Changes to an antibody Fv against the RNA signal recognition particle

The target was the RNA signal recognition particle from Pseudomonadota, in a sequence that may cover just one domain: MAYIDIFVAPVPSANREQYKKHCEIAAKLFKEYGAQDVVQCWGDDVPEGKVTSFPMAVKLKEGETVSSGWLIWPDKATRDAGMGKMMEDPRMQPDVNPMGFDGQRMIFGGFKNILES

Starting Fv, with heavy chain (HC) and light chain (LC) each numbered sequentially: VH: QVQLVESGGGVVRPGRSLRLSCAASGFTDEFSSMNWVRQAPGKGLEWVAYIFYVTDTKYYRDSVKGRFTISRDDSKNTLYLQMNSLRTEDTAVYYCARGDFKPNKHWGWTRAMPVWGLGTTVTVSS VL: DIVMTQSPLSLSVTPGEPASISCRSSQSVQFFPFIIYLDWYLQKPGHSPQLLIYLADIRDSGVPDRFSGSGSGTEYTLKISRVEAEDVGVYYCMQSYKYPYTFGQGTKLEIK

A model of the two together, with the target as the first chain:
């Protein structure tokens, strides 16, 4: 059964290209470690919200854009092992693959697939 | 239970070489990395070298770079540290330690070293 | 290199009393809100180091719940709620955020 990781990050709008480069390297590594799909999106029409919203969830600051994405894994076991290898991989060292955004405000979670059509 | 046993320590003169071995036993899962950490007499812990098994990527602290080589033999589940051009400041107990990439329920993956060997003593003196 | 600074370097505690050890990094070792590459080790006299706390606040398997970690950014703390005789040894913090991995100087804990 497929397993999905979803993330949302606040990215300085001026850093879009550096962020894209970071994500390209990360996507190659995710696929190398067993992810089936990696999707990265740049906020276009993201409501500000009143009770909650993507901007509120990541404590978006002036001059930042909400970015989101998702990873598809074949199962949770593959995802858990792959994430572990990803986080230890030297190609993800901050001097090798700088993020271009505040990773401390990124939100991230794993989800079981309960419906496919 | 993973167990790590170091061997190959000894007393040598400056300029000589030693090869340390770290035999792994009792593990049932793949592990992604191994470290060498040393401790000079009466001193603190000092990271020496690292190998990431997935890509065979190796890193060294500056003071040993070019003199020490970390390597492995997967058929024997053994990690090595080849120490050339030894200096008196290399005198220490040398530990091998396993990196861990296993997930935890807090959604965090760690680079901590939960498994350590018993250590092997290297003394470099004239 | 990231410099890890521990304080105090030595402390003497009456059994049953709390202990607190600080660790400061020269730069942030926090990658994500829940991924902090800051670990704590204990080296008991005559023994190899053993992992106590990883990711700043998660106890390793078998570590008593009187040990706890906290902190963020560049400031981290290890606390022992009630010190026991078996807790004697040298405590080290370590960052694994980037190479070279670095340890603090160590904090020697003794029983009064």

All structures and binding outcomes described here were computed predictions, not experimental observations.

1. The first mutant carried LC Pro33Asn in CDR-L1, where the proline had rested against target Gln104. The change was predicted to boost binding, and this mutant became the current lead. Asparagine kept that contact and added a main-chain hydrogen bond with the backbone of target Gly103. Proline has no backbone NH and restricts loop shape, so replacing it probably helped the backbones pair.

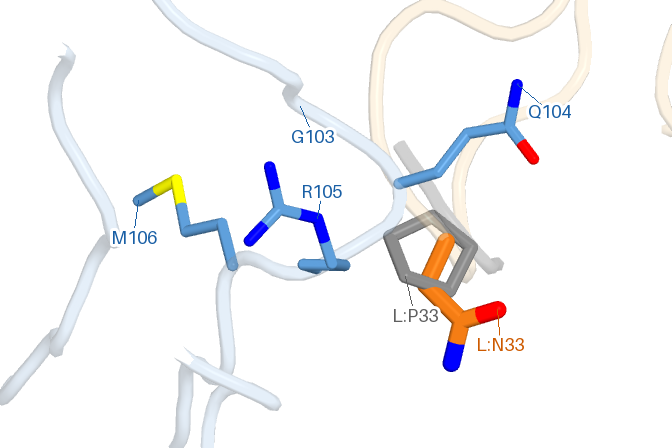
LC Pro33Asn, with the old side chain in gray, the new one in orange, and target Gly103, Gln104, Arg105 and Met106 in blue. These views use one predicted model apiece and draw its polar contacts as dashes; the text goes by what most predictions agree on, which may be fewer bonds.

2. HC Asp100Ala and HC Arg111Gln came together in CDR-H3. The aspartate had grazed target Glu88, and the arginine had hydrogen-bonded to the backbone of target Met87. The modelled interaction got much weaker, and neither change was kept. Both new residues preserved those contacts, but elsewhere the binder lost interactions with target Arg79, Gln93 and Pro94. Removing a positive charge near target Glu88 may have hurt, although the two changes were not separated.

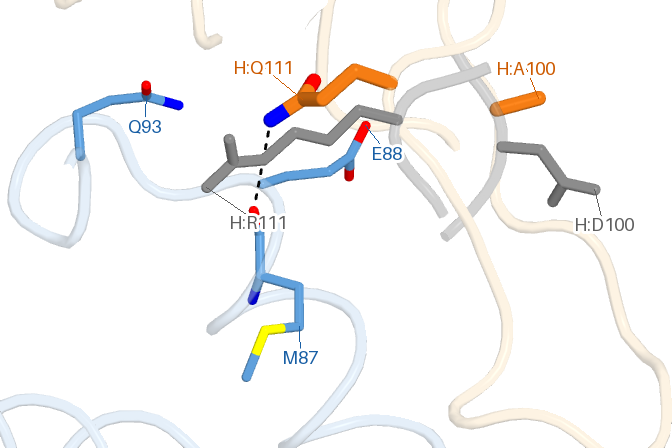
HC Arg111Gln and HC Asp100Ala beside target Met87, Glu88 and Gln93.

3. HC Arg111Lys replaced the arginine bonded to the target Met87 backbone with another positive residue. This was predicted to diminish binding, so the current lead stood. Lysine lay against target Glu88 without making the hydrogen bond. Charge alone seemed insufficient, perhaps because arginine's guanidinium group reaches farther and offers more bonding geometries.

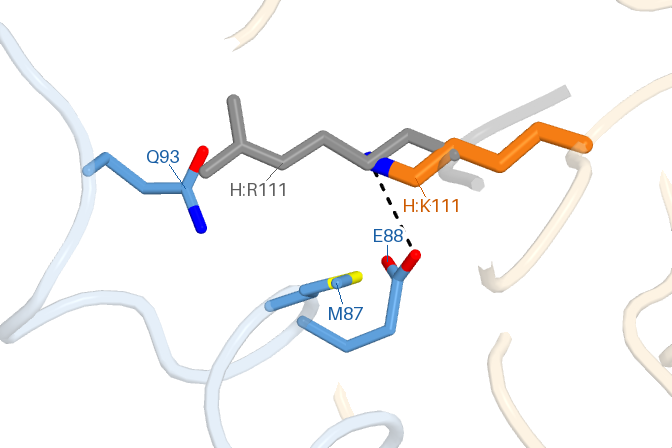
HC Arg111Lys with target Met87, Glu88 and Gln93.

4. This mutant combined LC Phe32Leu in CDR-L1 with LC Tyr99Phe in CDR-L3. The phenylalanine had contacted target Met99, Gly103 and Met106, while the tyrosine had touched target Gln93 and bonded to it through its own backbone. The modelled interaction got stronger, and both changes entered the current lead. Leucine retained target Gly103 and Met106. LC Phe99 still touched target Gln93, and its backbone bond, absent here, reappeared in later models. The smaller leucine may have fitted better, but the contacts did not explain the gain or assign it to either change.

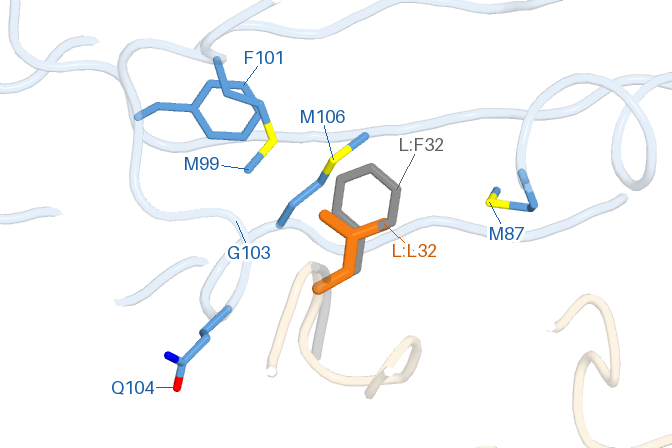
LC Phe32Leu among target Met87, Met99, Gly103 and Met106.

5. In CDR-H2, HC Val54Pro altered a residue that had leaned on target Tyr33. Predicted binding diminished, and valine stayed. Proline found no lasting partner on the target, suggesting that the small hydrophobic contact mattered or that the loop tolerated a rigid ring poorly.

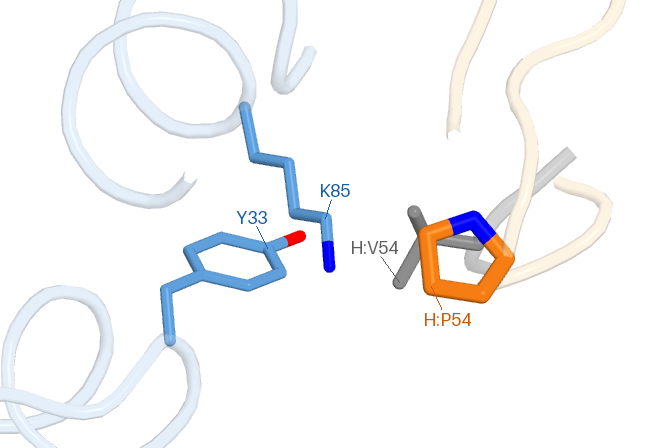
HC Val54Pro near target Tyr33 and Lys85.

6. LC Tyr37Trp changed a CDR-L1 residue that had only brushed target Met87. It was predicted to boost binding and was carried forward. Tryptophan made fuller contact with the methionine, probably because its larger ring offered more surface to that flexible, nonpolar side chain.

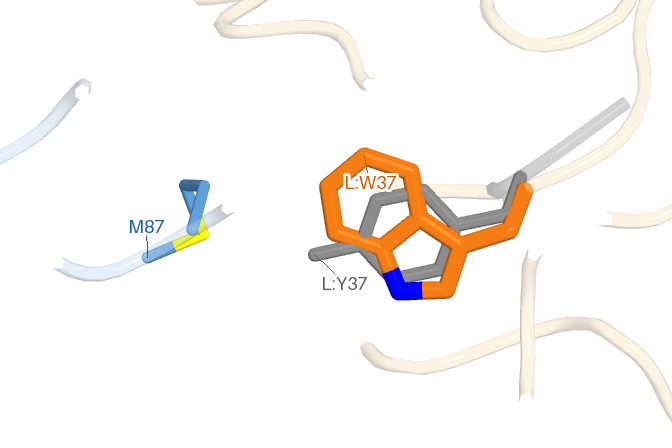
LC Tyr37Trp next to target Met87.

7. HC Gly108Leu, HC Arg111Ser and LC Phe31Tyr were made together. The CDR-H3 glycine had no consistent target contact, the arginine had bonded to the target Met87 backbone, and the CDR-L1 phenylalanine had touched target Met99. The modelled interaction became far weaker, leaving the current lead unchanged. Leucine found no stable partner, tyrosine added target Pro94, and serine merely skimmed target Glu88. Losing the arginine was a plausible cause, though the other changes could have contributed.

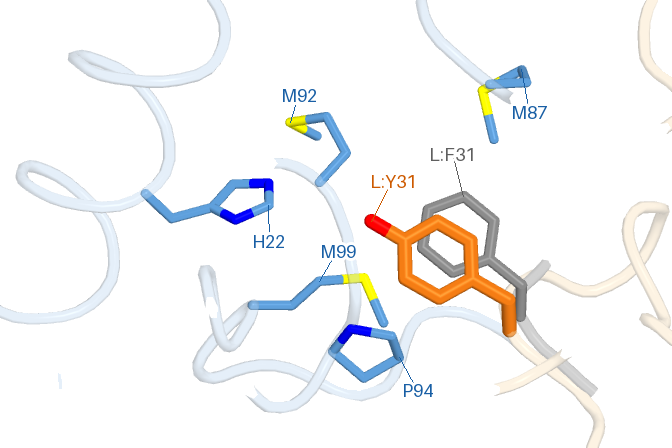
LC Phe31Tyr with target Met87, Met92, Pro94 and Met99.

8. HC Arg111Ser, at the position bonded to target Met87, was next paired with LC Lys98Ile, whose CDR-L3 lysine had rested on target Pro94. The pair was predicted to diminish binding greatly and was discarded. Isoleucine touched target Pro94 and Asp95, but serine made no persistent contact. Serine was probably too short to replace arginine, and a nonpolar residue beside the acidic target Asp95 may have added a penalty.

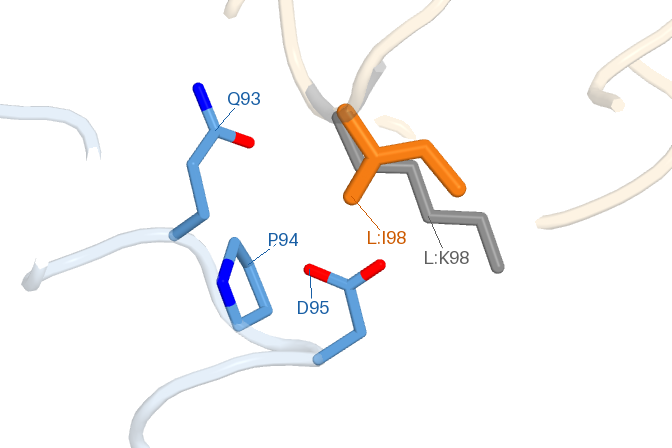
LC Lys98Ile alongside target Gln93, Pro94 and Asp95.

9. LC Trp37Arg exchanged the ring lying against target Met87 for a charged side chain. The modelled interaction got weaker, so tryptophan remained. Arginine hydrogen-bonded to the backbone of target Met87 instead of packing against the residue. Together with the tyrosine comparison, this suggested that broad nonpolar contact was worth more here than a polar bond.

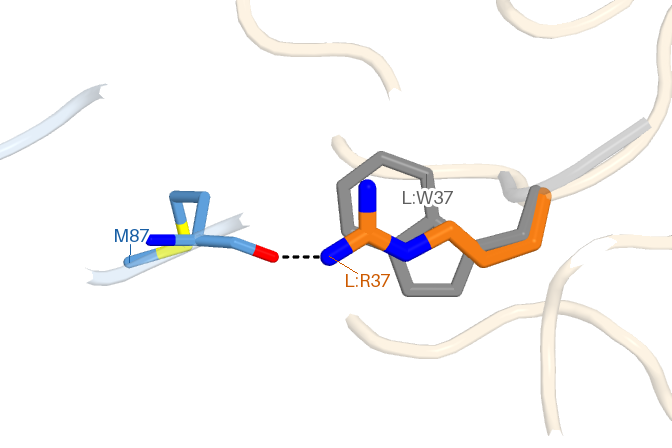
LC Trp37Arg next to target Met87.

10. In CDR-L3, LC Tyr97Arg replaced a ring that had sat against target Pro94. Binding was predicted to diminish sharply, and the change was dropped. Arginine still touched the proline, but hydrogen bonds around target Glu88 rearranged, and the one from HC Ser33 disappeared. Aromatic rings pair well with proline, so arginine was likely a poorer partner and may also have shifted the Fv.

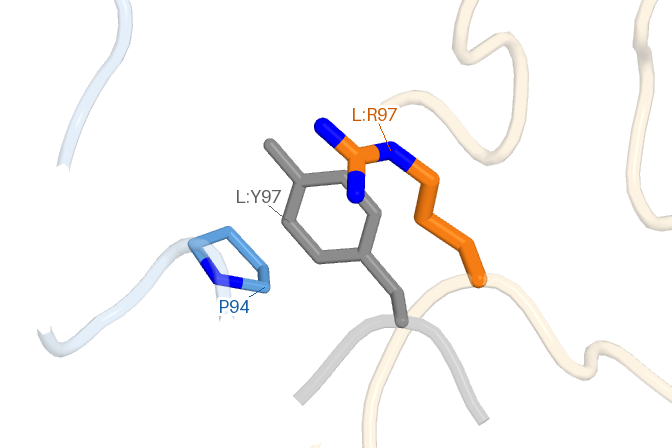
LC Tyr97Arg beside target Pro94.

11. HC Gly108Leu was combined with LC Asn33Ser and LC Phe34Trp. In the current lead, the glycine lacked a regular partner, the asparagine simply lay against target Gln104, and the CDR-L1 phenylalanine touched target Phe108. The modelled interaction got stronger, and all three changes were kept. Leucine now reached target Asp80 and Met83, while tryptophan stayed on target Phe108. Serine kept target Gln104, restored the backbone pairing with target Gly103 and bonded to the target Met106 backbone. The added packing and bonds plausibly helped, but no change was isolated, and leucine's lack of contact in mutant 7 suggested that its role depended on its surroundings.

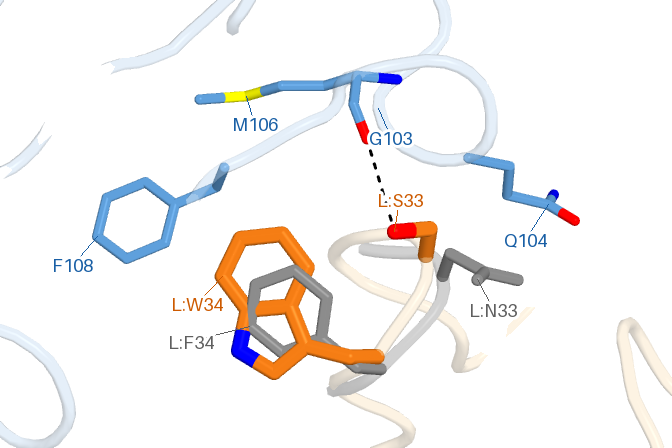
LC Asn33Ser and LC Phe34Trp with target Gly103, Gln104, Met106 and Phe108.

12. HC Arg111Met put a long, neutral side chain where arginine had bonded to the target Met87 backbone. This was predicted to diminish binding greatly, and arginine was retained. Methionine touched target Glu88 without making that bond, and LC contacts with target Gln93 and Pro94 were lost. Since lysine had cost less, both positive charge and hydrogen bonding probably mattered.

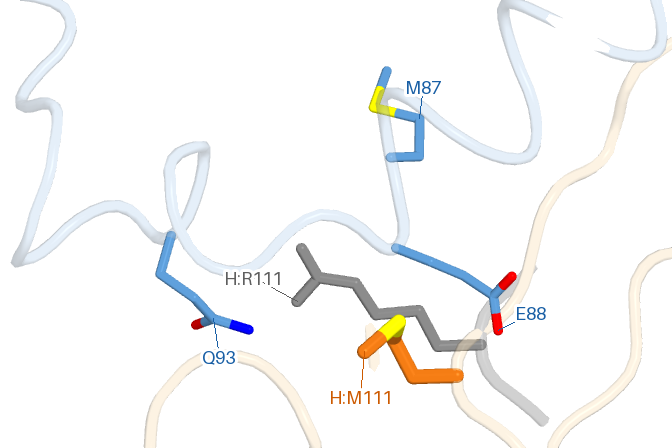
HC Arg111Met near target Met87, Glu88 and Gln93.

13. HC Phe52Tyr in CDR-H2 accompanied LC Ile35Met in CDR-L1. The phenylalanine had covered target Glu88, Asp89 and Pro90, while the isoleucine had scarcely reached target Met87. The modelled interaction got much weaker, and the current lead stood. Tyrosine kept the packing and added hydrogen bonds to target Tyr33 and the target Lys85 backbone, and methionine settled against target Met87. However, HC Leu108 lost target Asp80 and Met83, and HC Trp109 lost target Phe108. The local gains may have displaced CDR-H3, through either change or both.

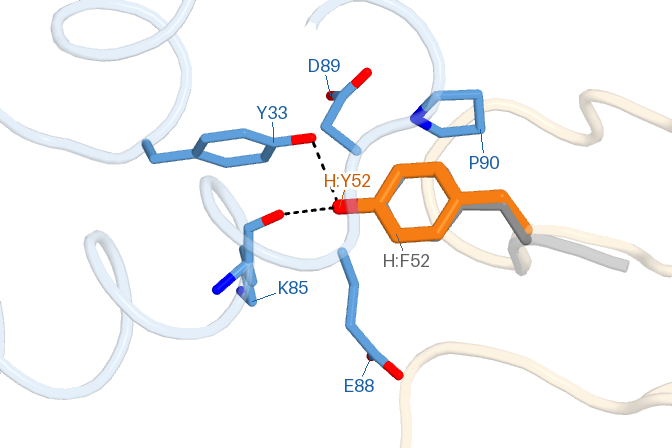
HC Phe52Tyr among target Tyr33, Lys85, Glu88, Asp89 and Pro90.

14. HC Arg111Asn and LC Lys98Leu replaced residues that had contacted the target Met87 backbone and target Pro94, respectively. Predicted binding diminished steeply, and neither was adopted. Asparagine only grazed target Met87 and Gln93, while leucine touched target Pro94 and Asp95. A salt bridge appeared between HC Glu30 and target Lys85, but HC Leu108 lost its packing. The missing arginine was again the likeliest cause, though a cost from LC Leu98 could not be excluded.

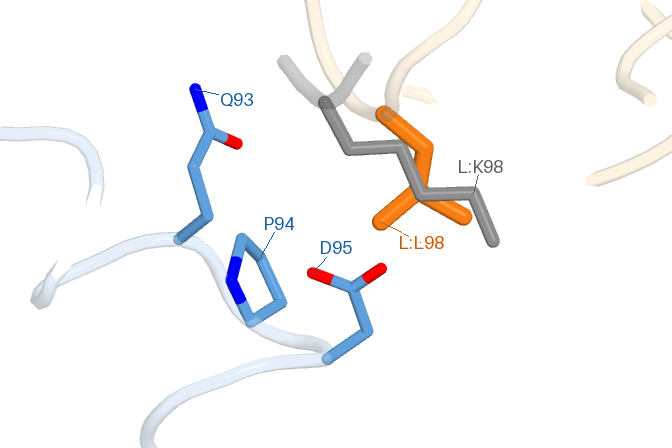
LC Lys98Leu with target Gln93, Pro94 and Asp95.

Mutant 11 was the best design overall, with a modelled interaction far stronger than that of the start. It carried HC Gly108Leu and LC Phe32Leu, Pro33Ser, Phe34Trp, Tyr37Trp and Tyr99Phe.

Final sequence: VH: QVQLVESGGGVVRPGRSLRLSCAASGFTDEFSSMNWVRQAPGKGLEWVAYIFYVTDTKYYRDSVKGRFTISRDDSKNTLYLQMNSLRTEDTAVYYCARGDFKPNKHWLWTRAMPVWGLGTTVTVSS VL: DIVMTQSPLSLSVTPGEPASISCRSSQSVQFLSWIIWLDWYLQKPGHSPQLLIYLADIRDSGVPDRFSGSGSGTEYTLKISRVEAEDVGVYYCMQSYKFPYTFGQGTKLEIK

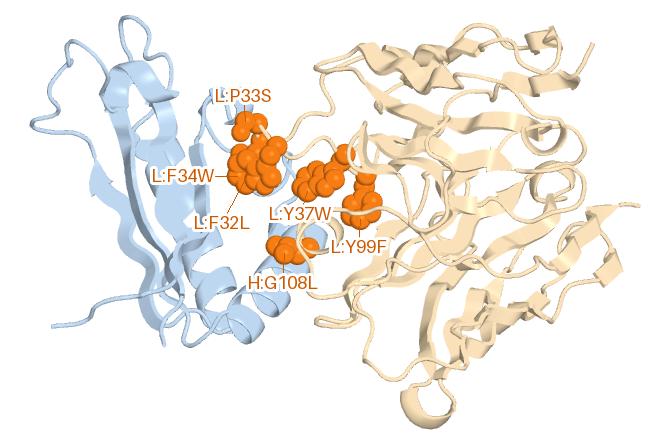
The final complex, with the target in pale blue, the binder in pale orange and the side chains that differ from the start as orange spheres.

The predictions favored a binder centred on target Met87 and Glu88, with arginine at HC 111 bonding to the methionine's backbone and tryptophan at LC 37 packing against it. They also favored tyrosine at LC 97 on target Pro94 and valine at HC 54 on target Tyr33. Along target Gly103 to Met106, a small polar residue capable of backbone pairing was preferred to proline at LC 33. Support for leucine at HC 108 and LC 32, tryptophan at LC 34, and phenylalanine at HC 52 and LC 99 came only from combined changes. The predictions argued against replacing HC Arg111, placing proline at HC 54, exchanging the rings at LC 37 or LC 97 for arginine, and gaining hydrogen bonds at the expense of existing nonpolar packing.